# Nanobody design against a Frigidibacter DUF2087 domain-containing protein

The target was a DUF2087 domain-containing protein from Frigidibacter.

Target sequence: MLDKTITNALLALRAQIIRENLDGLEHVNALLIQRGIDPAAQHVRRKIPVDSCKQREVKMIVLEALRGGAKRPAEIGAHFIACKPEVAPDRAMLRVYRAIYKMRDGGAVVKDGGAWRLAQ

Starting nanobody, numbered sequentially along the chain: QVQLQESGGGLVQAGGSLRLSCAAAGRTSNIYAMGWFRQAPGKEREFVGTMELGNGRTYYADSVKGRFIISRDNAKNTVYLQMNSLKPEDTAVYYCAALALSPNYDSVSWYWGQGTQVTVSS

All structures and binding changes described here were computed predictions, not laboratory measurements.

## Round 1: Leu99Phe/Ser109Thr

Leu99Phe/Ser109Thr, in CDR3, was predicted to leave the starting nanobody far less able to bind. Leu99 had rested against target Ala78 and Ile81, while Ser109 only grazed target Pro89. The variant could not be placed reliably. A bulky ring at 99 may have fitted poorly, though neither substitution was tested alone. The starting sequence remained the working design.

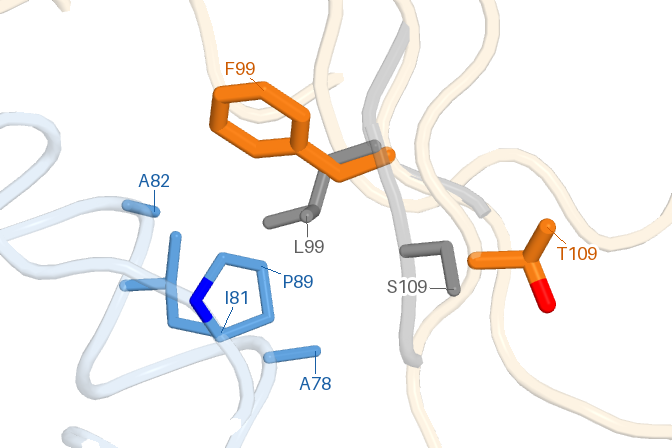
Leu99Phe/Ser109Thr overlaid on the earlier pose, with old side chains gray, new ones orange, and target Ala78, Ile81, Ala82 and Pro89 blue. These views use one predicted model apiece and draw its polar contacts as dashes; the description keeps to bonds found in a majority of the models.

## Round 2: Tyr32Ile

Tyr32Ile was expected to show much weaker binding than the working design and was dropped. This CDR1 tyrosine had lain against target Ala78, His79 and Ala82, hydrogen bonding to His79. Isoleucine gave no dependable pose, suggesting that a short, branched chain could not replace the ring and its hydroxyl.

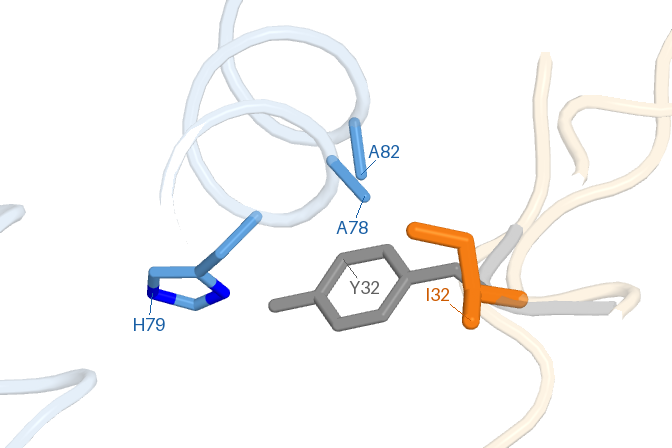
Tyr32Ile beside target Ala78, His79 and Ala82.

## Round 3: Gly56Tyr/Val108Phe

With Gly56Tyr/Val108Phe, the modelled binder held the target far more loosely. Position 56 in CDR2 made no consistent contact either way. In CDR3, Val108 had met target Ala78, Ile81 and Met93; phenylalanine also reached Ala74, Gly77 and Pro89 as the binder shifted. The ring may have displaced the binder, although its effect was not isolated. The pair was discarded.

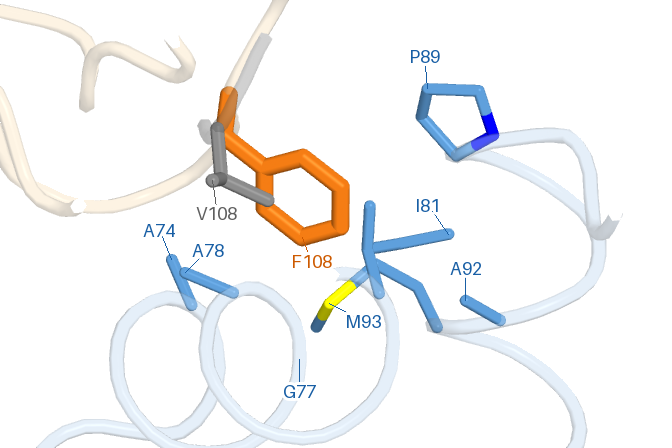
Val108Phe among target Ala74, Gly77, Ala78, Ile81, Pro89 and Met93.

## Round 4: Tyr105Gly/Trp110Tyr

Introduced into CDR3, Tyr105Gly/Trp110Tyr produced a predicted loss in binding and was not kept. Position 105 traded packing against target Arg72 and Glu75 for a hydrogen bond between its backbone and that of target Ala74. The smaller ring at 110 retained target Ile81 and Pro89 but lost Pro85. Binder Tyr32 also lost its hydrogen bond to target His79. Either substitution could have been responsible.

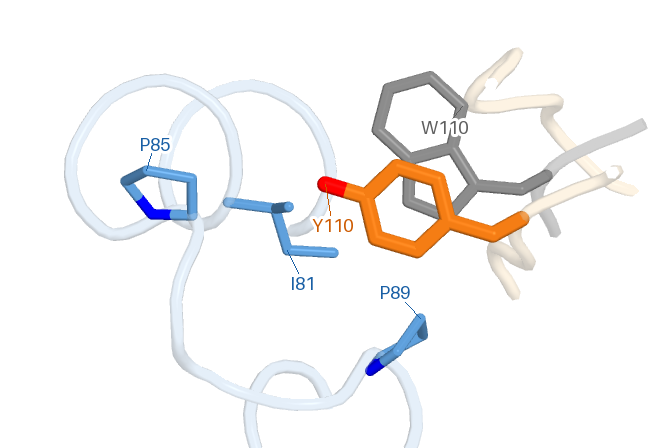
Trp110Tyr beside target Ile81, Pro85 and Pro89.

## Round 5: Tyr105Gln/Ser109Arg

Tyr105Gln/Ser109Arg was predicted to leave the nanobody better able to bind, and the variant became the working design. Where Tyr105 had leaned on target Arg72 and Glu75, glutamine only brushed Arg72 and Ala74. Arg109, like serine, scarcely reached target Pro89. Binder Leu99 gained target Ala82, but binder Tyr32 and Glu52 lost their hydrogen bonds to target His79, and Tyr32 its packing there. These contacts did not explain the gain.

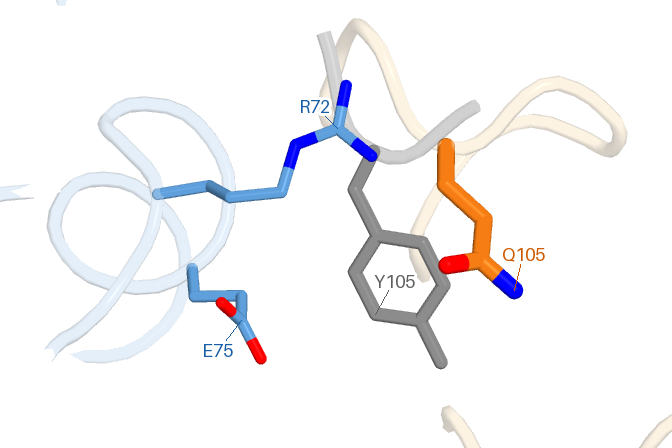
Tyr105Gln beside target Arg72 and Glu75.

## Round 6: Thr50Ser/Val108Leu

Thr50Ser/Val108Leu was expected to bind more strongly than the working design and was carried forward. Position 50 in CDR2 lost a marginal contact with target Pro85. Leu108 kept target Ala78 and Met93 and exchanged Ile81 for Gly77.

In the shifted pose, binder Tyr32 gained target Ala74 and Glu75, and binder Glu52 recovered its hydrogen bond to target His79. Binder Leu99, Leu101 and Trp110 lost target Ala82, Glu75 and Pro85, respectively. Leucine's longer reach plausibly suited the space over a helical glycine, but Ser50 may have contributed.

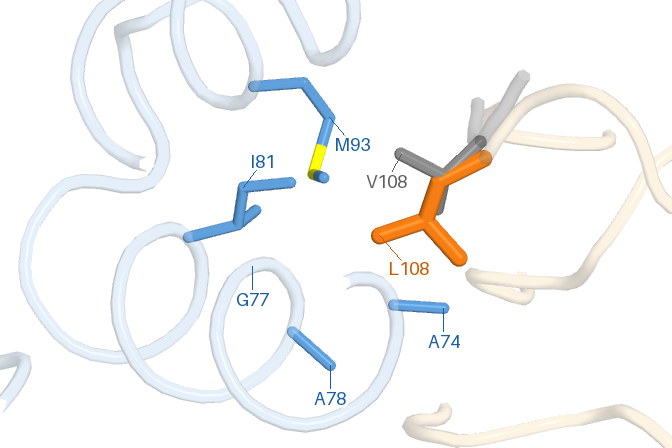
Val108Leu with the old binder overlaid on the new pose, near target Gly77, Ala78, Ile81 and Met93.

## Round 7: Arg57Leu/Tyr59Gln

With Arg57Leu/Tyr59Gln in CDR2, the modelled binder held more loosely, so the pair was dropped. Uncharged Leu57 lost arginine's salt bridge to target Glu64 and only grazed His79. Gln59 replaced tyrosine's packing against target Ala82 with faint contacts to Ser52, Cys53 and Ala82. As the binder moved, its Leu108 gained target Ile81, its Leu101 left target Ala74, and its Lys65 lost a salt bridge to target Asp51. Lost charge pairing and lost ring packing were both plausible causes.

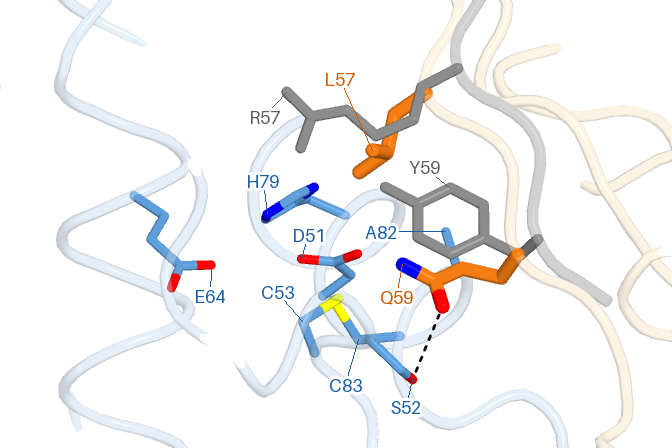
Arg57Leu/Tyr59Gln near target Asp51, Cys53, Glu64, His79 and Ala82.

## Round 8: Tyr32Val

Introduced into the working design, Tyr32Val produced a large predicted loss and was rejected. Valine kept target Ala74 and Ala78 but lost Glu75. The pose shifted, adding a hydrogen bond from binder Tyr59 to target His79 and contact between binder Leu99 and target Pro89. As with isoleucine, a small branched chain seemed a poor substitute for tyrosine's broad ring.

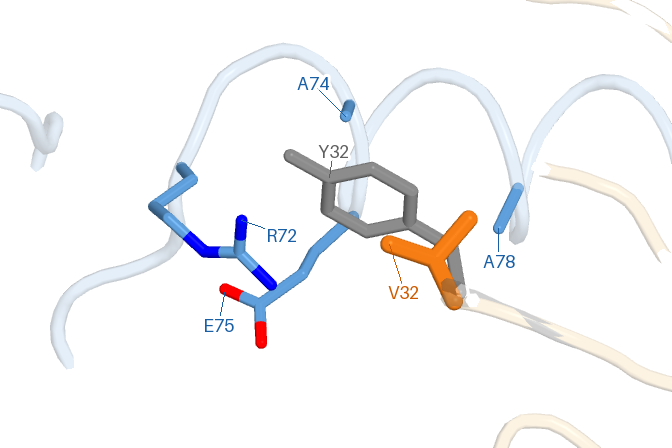
Tyr32Val with the old binder overlaid on the new pose, near target Ala74, Glu75 and Ala78.

## Round 9: Leu108Ile

Leu108Ile was predicted to leave the nanobody less able to bind, so leucine stayed. Isoleucine met target Ala74 and Ala78 but gave up Gly77 and Met93. In the altered pose, binder Tyr32 and Leu101 lost target Ala74, while binder Tyr59 gained target Cys83. Since the two residues are isomers, shape probably mattered: isoleucine branches closer to the backbone.

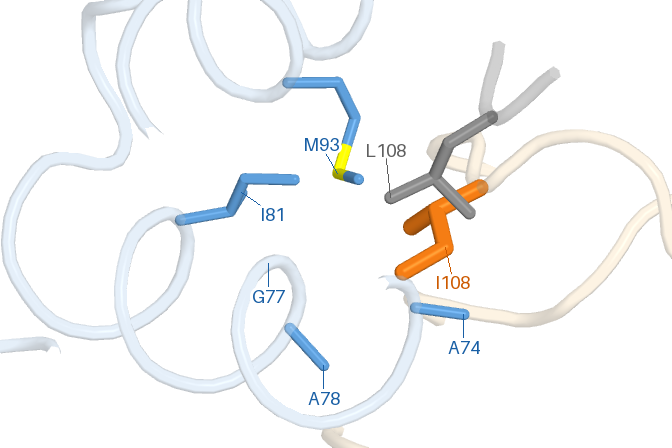
Leu108Ile among target Ala74, Gly77, Ala78 and Met93.

## Round 10: Tyr59Phe

Tyr59Phe was expected to bind more weakly than the working design and was set aside. The ring kept target Ala82 and added Cys53. Only a hydroxyl was removed, and it had shown no hydrogen bond to the target in this design, so the contacts left the loss unexplained.

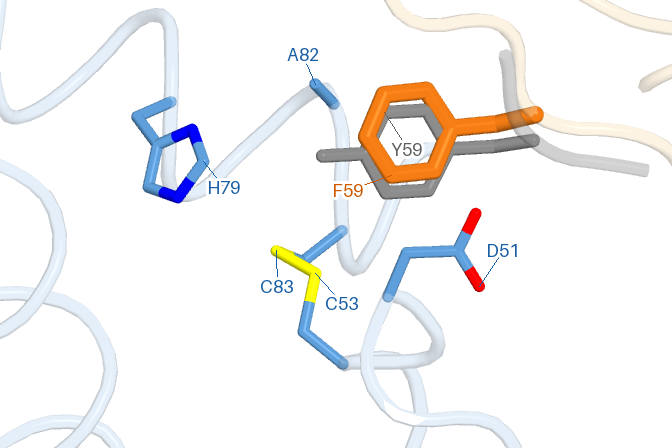
Tyr59Phe near target Cys53, His79 and Ala82.

## Round 11: Leu108Val/Trp110Tyr

With Leu108Val/Trp110Tyr, the modelled binder held more loosely, and neither substitution was kept. Val108 lost target Gly77 while adding Ala74, Ile81 and Pro89. Tyr110 kept target Pro89 but lost Ile81. As the pose shifted, binder Tyr32 exchanged target Ala74 for His79, and binder Glu52 lost its packing against that histidine. Target Arg72 gained a backbone hydrogen bond from binder Asn104 and contact with binder Gln105. These additions apparently could not offset shrinking one or both side chains.

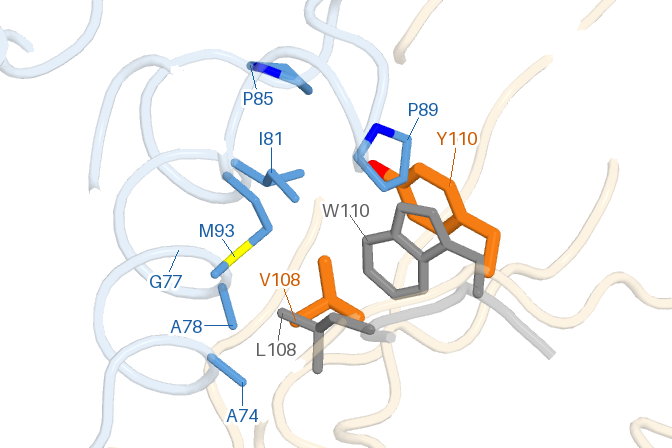
Leu108Val/Trp110Tyr near target Gly77, Ile81, Pro89 and Met93.

## Round 12: Leu99Val

Introduced alone, Leu99Val produced a large predicted loss in binding and was discarded. Leucine had covered target Ala78 and Ile81, whereas the variant found no reliable placement. Valine may have been too short to reach this nonpolar patch.

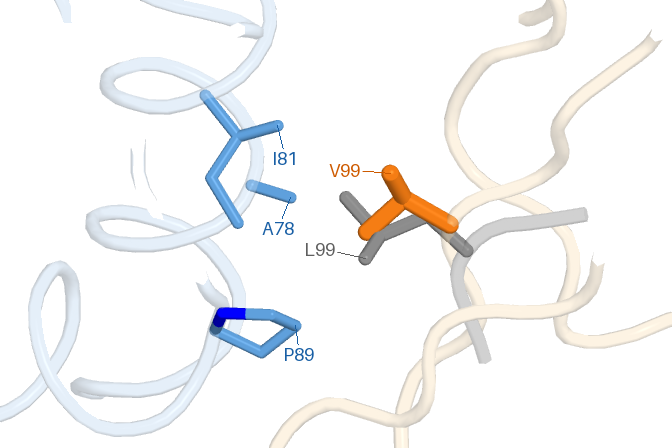
Leu99Val beside target Ala78, Ile81 and Pro89.

## Round 13: Ala33Leu

Ala33Leu, in CDR1, was predicted to leave the nanobody better able to bind and joined the working design. Alanine had made no consistent contact, but leucine reached target Ile81 and Ala82, probably filling unused space against the helix. The pose also adjusted: binder Tyr59 hydrogen bonded to target His79, and binder Leu99 and Leu108 gained target Pro89 and Ala74, respectively.

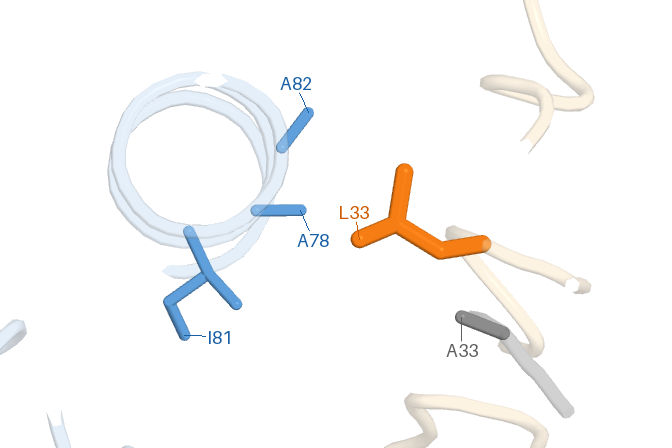
Ala33Leu beside target Ala78, Ile81 and Ala82.

## Round 14: Glu52Asn

Glu52Asn, in CDR2, was expected to bind about as well as the working design and was not adopted. Glutamate had lain against target His79 and Ala82 and hydrogen bonded to the histidine, which the shorter asparagine hardly reached. With the accompanying shift, binder Tyr59 also lost its bond to that histidine, while binder Leu33 gained target Ala78. Those hydrogen bonds therefore seemed dispensable, or were offset by the new packing.

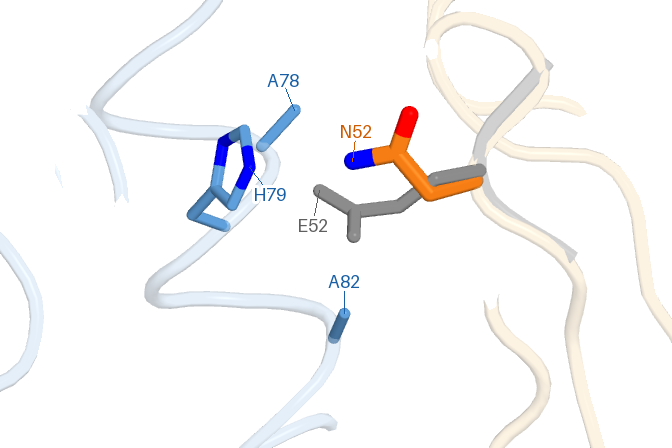
Glu52Asn beside target Ala78, His79 and Ala82.

## Round 15: Glu52Arg/Leu108Phe

With Glu52Arg/Leu108Phe, the binder was predicted to hold far more loosely, and the pair was rejected. Glu52 had engaged target His79 and Ala82, and Leu108 target Ala74, Gly77 and Met93; the variant had no trustworthy pose. Crowding by phenylalanine would agree with round 3, but the charge reversal at 52 could also have been responsible.

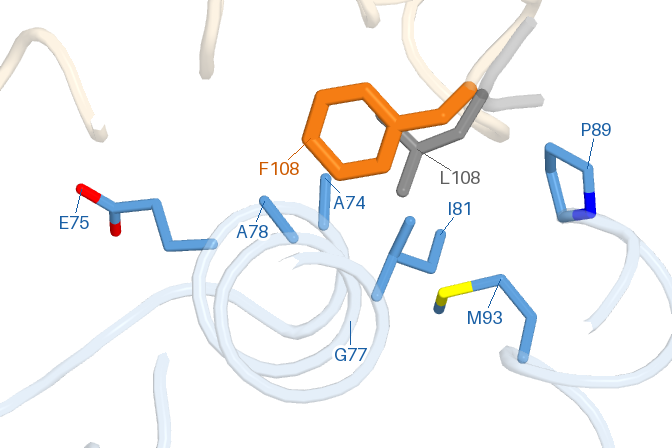
Leu108Phe overlaid on the earlier pose, near target Ala74, Gly77, Ala78 and Met93.

## Round 16: Leu108Arg

Introduced into the working design, Leu108Arg produced a large predicted loss and was dropped. Leucine had nestled against target Ala74, Gly77 and Met93, while the variant could not be positioned with confidence. That nonpolar surface probably offered neither room for arginine nor a partner for its charge.

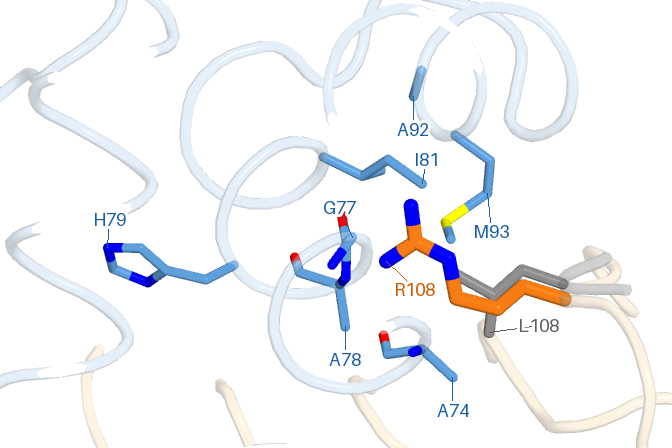
Leu108Arg overlaid on the earlier pose, near target Ala74, Gly77, Ile81 and Met93.

## Round 17: Tyr59Phe

Tyr59Phe, now alongside Leu33, was predicted to leave the nanobody about as able to bind, and tyrosine was retained. In a shifted pose, phenylalanine kept target Cys53 and Ala82 but lost the hydrogen bond to His79. As in round 14, that bond seemed to add little. The contrast with round 10 suggested that this substitution's cost depended on the surrounding design.

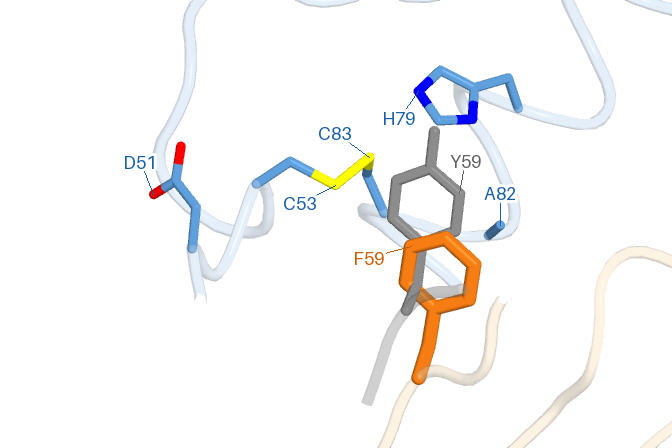
Tyr59Phe near target Cys53, His79, Ala82 and Cys83.

## The final design: Ala33Leu/Thr50Ser/Tyr105Gln/Val108Leu/Ser109Arg

The best design combined the substitutions from rounds 5, 6 and 13. It had a confidently modelled interface and was predicted to bind far better than the starting nanobody.

Final sequence: QVQLQESGGGLVQAGGSLRLSCAAAGRTSNIYLMGWFRQAPGKEREFVGSMELGNGRTYYADSVKGRFIISRDNAKNTVYLQMNSLKPEDTAVYYCAALALSPNQDSLRWYWGQGTQVTVSS

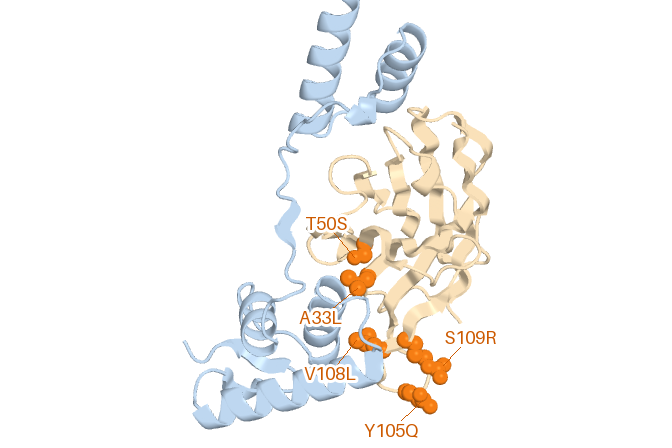
The final complex, with the target pale blue, the binder pale orange and side chains that differ from the start as orange spheres.

## What the predictions favored

The predictions favored closely fitted hydrophobic side chains over the target's helical surface from Ala74 to Ala82, extending to Pro89 and Met93. Leucine suited binder positions 33, 99 and 108, apparently supplying reach without excess bulk. Beside them, binder Tyr32 covered target Ala74, Glu75 and Ala78, and binder Trp110 covered target Ile81 and Pro89.

Keeping binder Trp110 and the salt bridge from binder Arg57 to target Glu64 also looked favorable, though that evidence came from paired substitutions, as did the support for binder Ser50, Gln105 and Arg109. Hydrogen bonds to target His79 appeared less important: with Leu33 present, the binder tolerated either Asn52 or Phe59.

The predictions disfavored valine or isoleucine at binder position 32, valine at 99, and isoleucine or arginine at 108. Phenylalanine at 99 or 108 appeared only in paired substitutions, all with large predicted losses, so a leucine-sized side chain remained the best-supported choice at both.